The target is an S-adenosylmethionine decarboxylase family protein from Pirellulaceae.

Target sequence: MQGNRPALSNPFSGGTEWLIDAQGCSVERLTDPVVLRALCDQVLADLQLNIVAEPIFHRFGGPGGVTGMYLLSESHLTCHTYPEVGFATFNLYCCRQRRAWPWDQALRDALGAADVCVRKVDRQVIHTAQDDKPQDGQLTGHRSVTAGGCSK

Starting nanobody, numbered sequentially along the chain: DVQLQESGGGSVQAGGSLTLSCTASGLISSLNIMGWYRQAPGKERELIATITSSGGTSYKDSVQGRFIITRDNTGDNTKSTVTLQMNRLKPEDTAVYYCNTFDLKYVRETWGQGTRVTVSS

All structures and binding outcomes here are model predictions, and experiments might show something different.

## Candidate 1

Q: How does L104G, in the binder's CDR3, compare with the starting design?

A: It ranks worse. Glycine removes a hydrophobic side chain, but the model cannot place either version reliably on the target, so no contact explains the drop. The starting design remains the current lead.

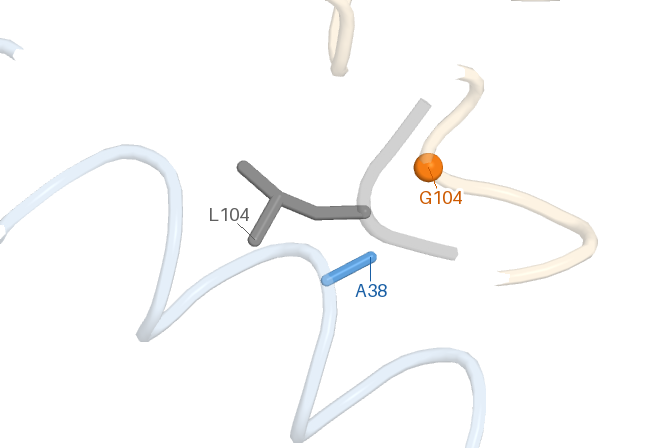
L104G near target A38, with the old binder laid onto the new pose; in close-ups the old side chain is gray, the new one orange and target residues blue. These views use one predicted model apiece and draw its polar contacts as dashes; the discussion ignores those that don't recur across predictions.

## Candidate 2

Q: What does V107F, also in CDR3, do?

A: This candidate is less likely to bind, by the model. A large aromatic ring replaces a small branched side chain, but the docking stays uncertain and offers no explanation.

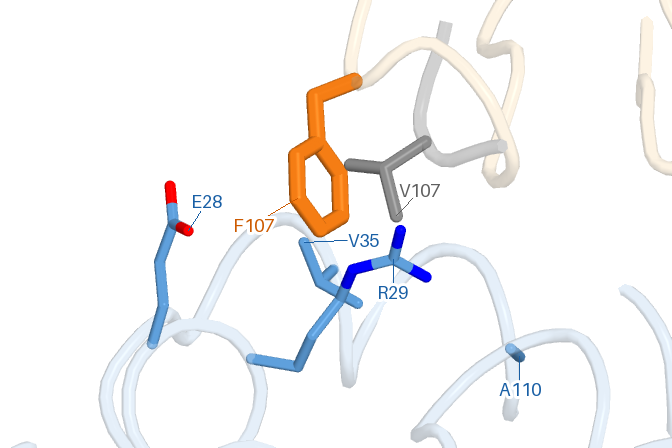
V107F with target E28, R29, V35 and A110.

## Candidate 3

Q: How does T52R+S58Q+F102R fare?

A: It ranks worse than the current lead. These replacements put long polar or charged side chains into CDR2 and CDR3. With no dependable pose before or after, none can be singled out.

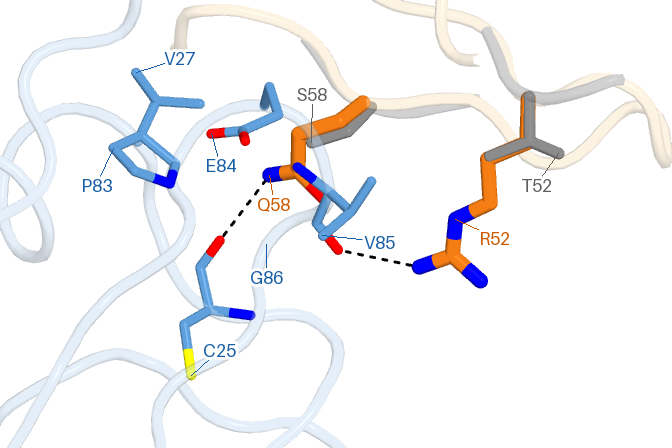
S58Q and T52R near target C25, V27 and P83 to G86, with the old binder laid onto the new pose.

## Candidate 4

Q: What happens with V107W?

A: The ranking is worse, and the binder's placement remains unresolved. Neither aromatic tried at position 107 improves on valine, though there are no trustworthy contacts to say why.

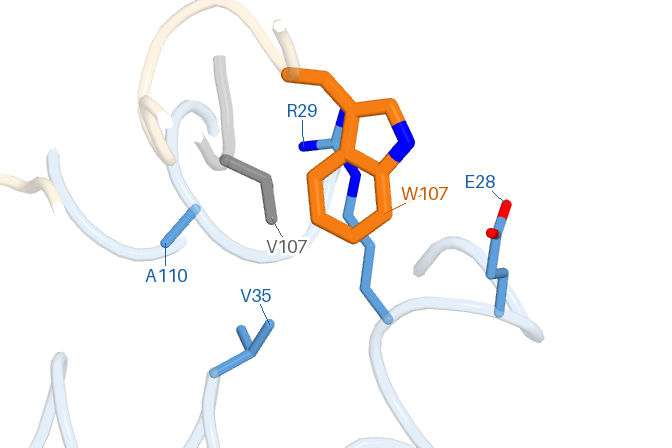
V107W with target E28, R29, V35 and A110.

## Candidate 5

Q: What is the effect of T57W, in CDR2?

A: It ranks far better and becomes the current lead. The model now settles on a pose, in which binder W57 forms a backbone-to-backbone hydrogen bond with target A45 and rests against target Q48. The broad ring may help seat CDR2 in this sequence, although the hydrogen bond itself does not require tryptophan.

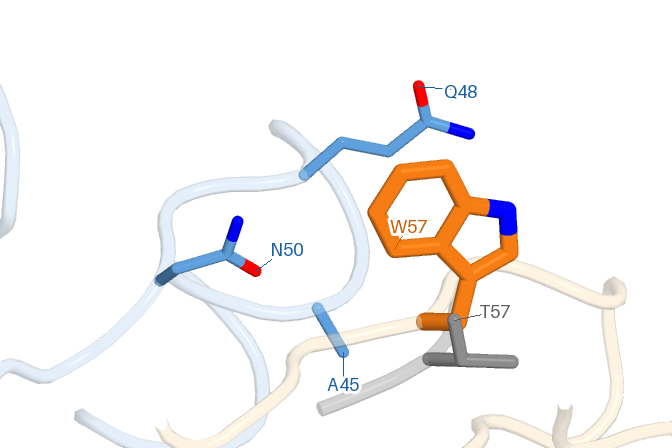
T57W with target A45, Q48 and N50.

## Candidate 6

Q: How does F102L, in CDR3, compare with the current lead?

A: By the model, it is far less likely to bind. Binder F102 lies against V34, V35 and A38, a nonpolar patch on a target helix, and with leucine the pose becomes uncertain. Leucine is hydrophobic too, so the size and flat shape of the ring probably matter.

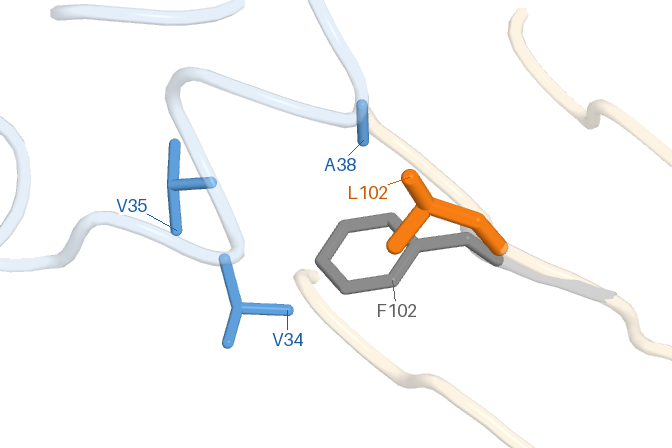
F102L with target V34, V35 and A38, the variant laid onto the earlier design's pose.

## Candidate 7

Q: What follows from G56K, in CDR2?

A: The candidate ranks far worse. Binder G56 only grazes target A45 and D46. Lysine might seem a natural partner for that aspartate, yet the model no longer finds a reliable placement. The loop may need glycine's small size or backbone freedom.

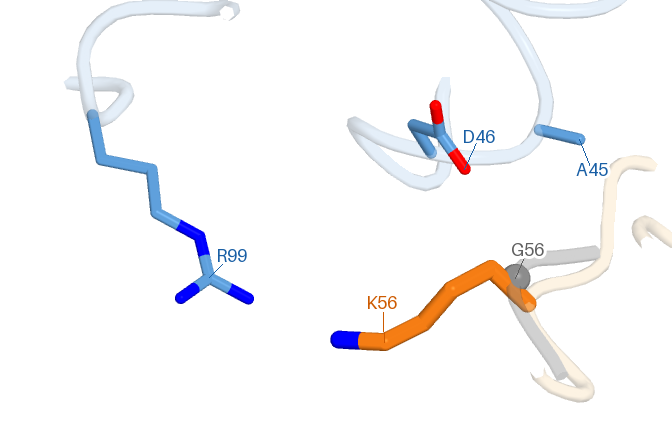
G56K with target A45, D46 and R99.

## Candidate 8

Q: How does I33H+S58H+L104V, spanning all the CDRs, perform?

A: It ranks far worse, and the binder sits differently. Binder position 33 trades target D41 for A38 and Q42. Binder S58 nestles against target L44 and A45 and hydrogen-bonds to the backbone of L49, whereas histidine makes no lasting contact. The shorter V104 keeps target A38 and L39 but no longer reaches A110.

Elsewhere, binder L31 gains contact with target Q42, W101 and A106, while binder E46 and L47 leave target E54 and I51, respectively. The cost cannot be assigned to any one replacement.

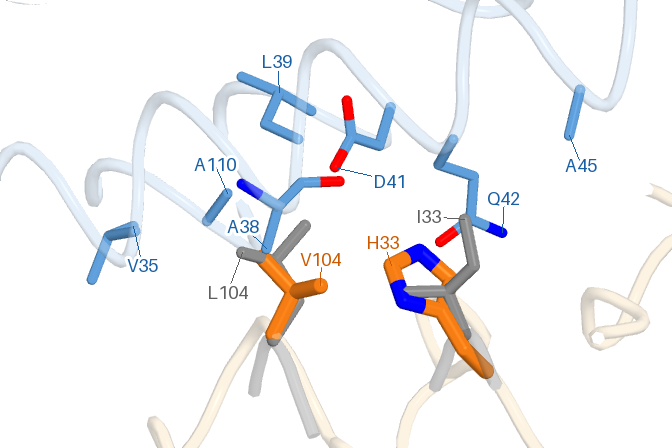
L104V and I33H with target V35, A38, L39, D41, Q42, A45 and A110.

## Candidate 9

Q: What does I33N do in CDR1?

A: It is more likely to bind, by the model, and becomes the current lead alongside W57. Isoleucine lies against the charged target D41, while asparagine hydrogen-bonds to target Q42 and the backbone of A38. A small amide appears to suit this polar stretch of helix. Binder L31 also gains contact with target Q42, and binder T50 with target A45.

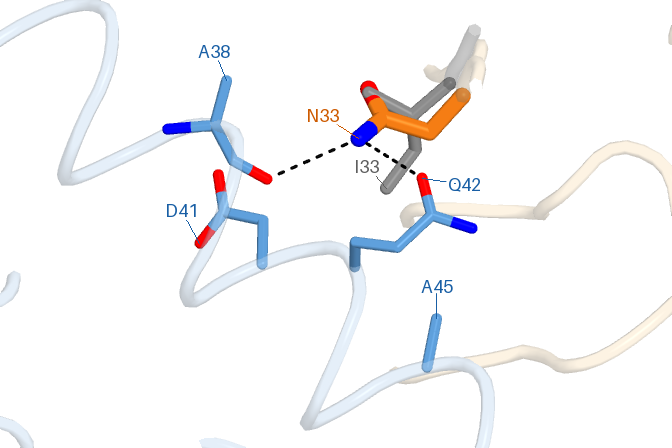
I33N with target A38, D41, Q42 and A45.

## Candidate 10

Q: How does the neighbouring replacement N32Y fare?

A: It ranks far worse. Both asparagine and tyrosine merely brush target Q42, so the local contacts do not explain the result. Farther away, binder S58 loses its hydrogen bond to the backbone of target L49, which suggests an indirect effect in this sequence.

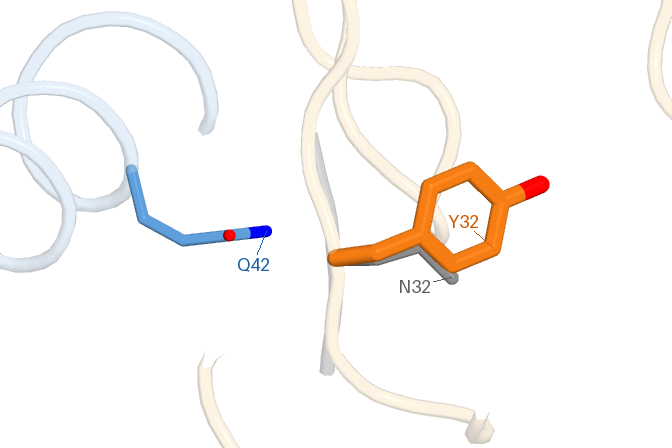
N32Y with target Q42.

## Candidate 11

Q: What comes of S54Y+G56R+S58A, all in CDR2?

A: The model finds it far less likely to bind. In the current lead, binder S54 and G56 skim the target around D46, and binder S58 bonds to the backbone of target L49. Adding bulk at 54 and 56 while removing the hydroxyl at 58 leaves no credible pose. The arginine echoes G56K, but any of these replacements could contribute.

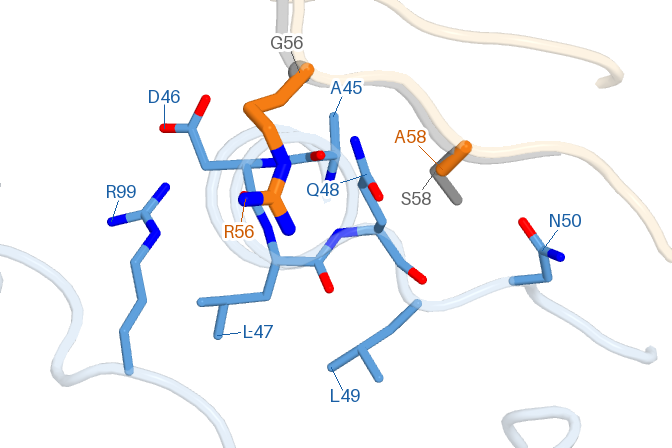
S58A and G56R with target A45 to N50 and R99, the variant laid onto the earlier design's pose.

## Candidate 12

Q: Where does S58V+Y59L+F102Y rank?

A: It ranks far worse, and the docking becomes uncertain. Valine cannot supply binder S58's side-chain hydrogen bond. Binder Y59 bonds through its backbone to target N50 and I51, which leucine could do in principle. Tyrosine at 102 brings a hydroxyl to the ring that covers target V34, V35 and A38. Their separate effects are unknown.

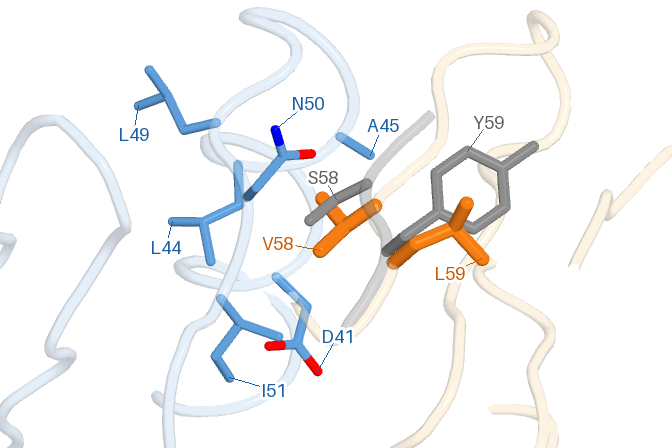
S58V and Y59L with target D41, L44, A45, L49, N50 and I51.

## Candidate 13

Q: What is the result of L31F+T50N+F102L?

A: This combination is far less likely to bind, by the model. The current lead has binder L31 against target Q42 and A106, T50 against target A45, and F102 on the nonpolar patch. The candidate has no well-defined pose. F102L alone unsettles an earlier lead and may be enough here, so little can be inferred about the other replacements.

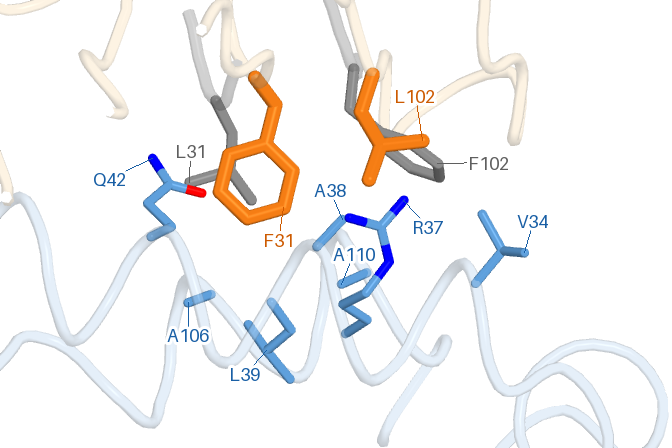
L31F and F102L with target V34, R37, A38, L39, Q42, A106 and A110.

## Candidate 14

Q: What does S58A do by itself?

A: It ranks far worse. Alanine still sits against target L44 and A45 but cannot hydrogen-bond to the backbone of L49. Binder N33 also loses its bond to target A38, T50 its contact with target A45, and K105 its backbone bond to target R29. Since only a hydroxyl is removed, that group probably helps hold the wider interface in position.

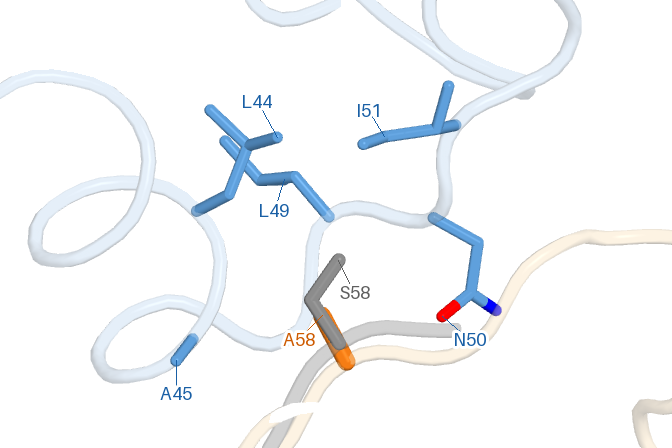
S58A with target L44, A45, L49, N50 and I51.

## Candidate 15

Q: How does T52S, in CDR2, compare?

A: It ranks about the same, so the current lead stands. Serine keeps threonine's hydrogen bond to target D46 but gives up its close packing with Q42 and D46, suggesting that the hydroxyl matters more than the methyl.

Nearby contacts rearrange. Binder N33 swaps its bonds to target A38 and Q42 for one to the backbone of D41, while still touching Q42. Binder N32 gains a backbone bond to target Q42, and binder T50 leaves target A45.

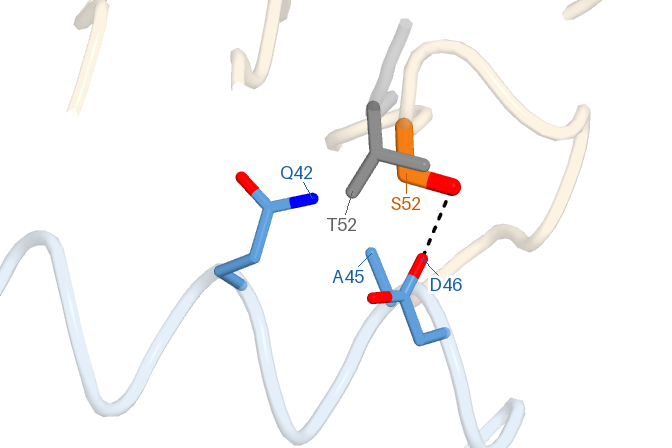
T52S with target Q42, A45 and D46.

## Candidate 16

Q: What happens with T50Y?

A: A far worse ranking follows. Threonine fits against target A45, whereas tyrosine lies against D41, perhaps because it is too large for the original spot. Binder L31 exchanges target Q42 for D109, binder E46 loses its packing with target E54, and binder Y59 loses its backbone bond to target N50.

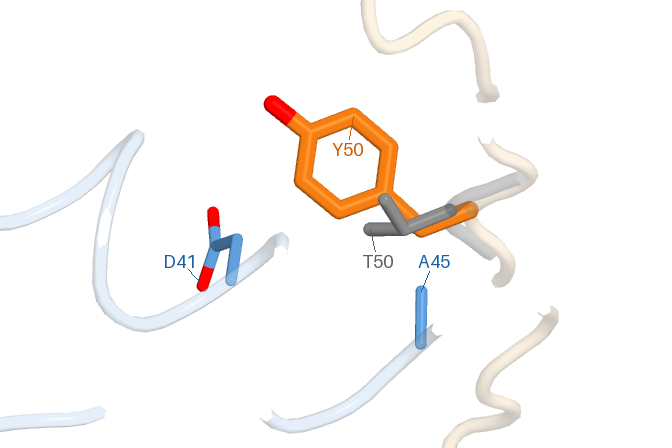
T50Y with target D41 and A45.

## Candidate 17

Q: How does N32Y+T52S+W57T fare?

A: It ranks better and becomes the current lead. Binder Y32 still only brushes target Q42, and S52 keeps the hydrogen bond to target D46. The restored T57 gives up target Q48 but retains the backbone bond with A45. Binder S53 gains a hydrogen bond to target Q42, while binder Q64 loses one to target N50.

Alone, N32Y ranks far worse and T52S about level, so the replacements appear to depend on one another, and none earns the credit individually. The pose evidently holds without tryptophan in this sequence.

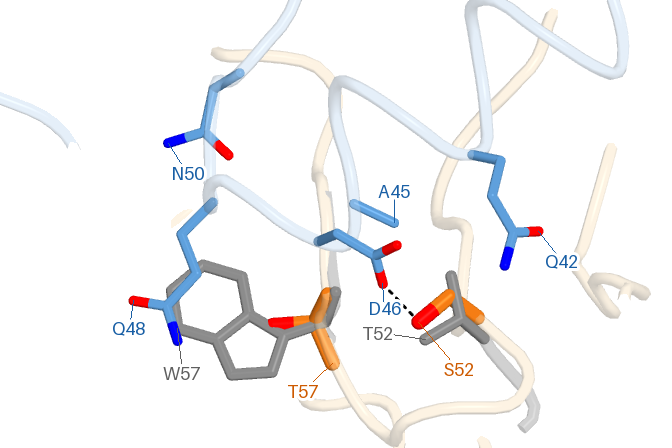
W57T and T52S with target Q42, A45, D46, Q48 and N50.

## What the predictions favor

The best design is candidate 17, which differs from the start by N32Y+I33N+T52S. It ranks far better than the start, and the model is confident of its interface.

Final sequence: DVQLQESGGGSVQAGGSLTLSCTASGLISSLYNMGWYRQAPGKERELIATISSSGGTSYKDSVQGRFIITRDNTGDNTKSTVTLQMNRLKPEDTAVYYCNTFDLKYVRETWGQGTRVTVSS

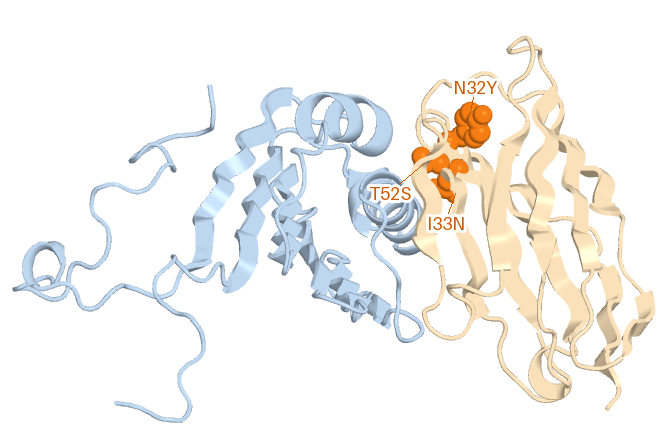
The whole final complex, with the target pale blue, the binder pale orange and side chains that differ from the start as orange spheres.

The predictions favor hydrophobic CDR3 side chains on the target's nonpolar helical surface. Binder F102 covers target V34, V35 and A38, L104 reaches target A38, L39, Q42 and A110, and V107 meets target R29 and V35. Phenylalanine at 102 has the clearest support.

Along the polar part of the helix, they favor small hydrogen-bonding side chains: binder N33 for the backbone of target A38, S53 for target Q42, and S52 and S54 for target D46, with threonine also serving at 52. Serine at binder 58, bonded to the backbone of target L49, appears especially important. Backbone bonds from binder T57 to target A45, and from binder Y59 and D61 to the target's N50–I51 loop segment, extend the interface.

The predictions argue against removing the hydroxyl at binder 58, swapping F102 for leucine, or putting a long basic side chain at 56 or a bulky ring at 50. Tyrosine at 32 and tryptophan at 57 appear to depend on the surrounding sequence and are best judged in combination.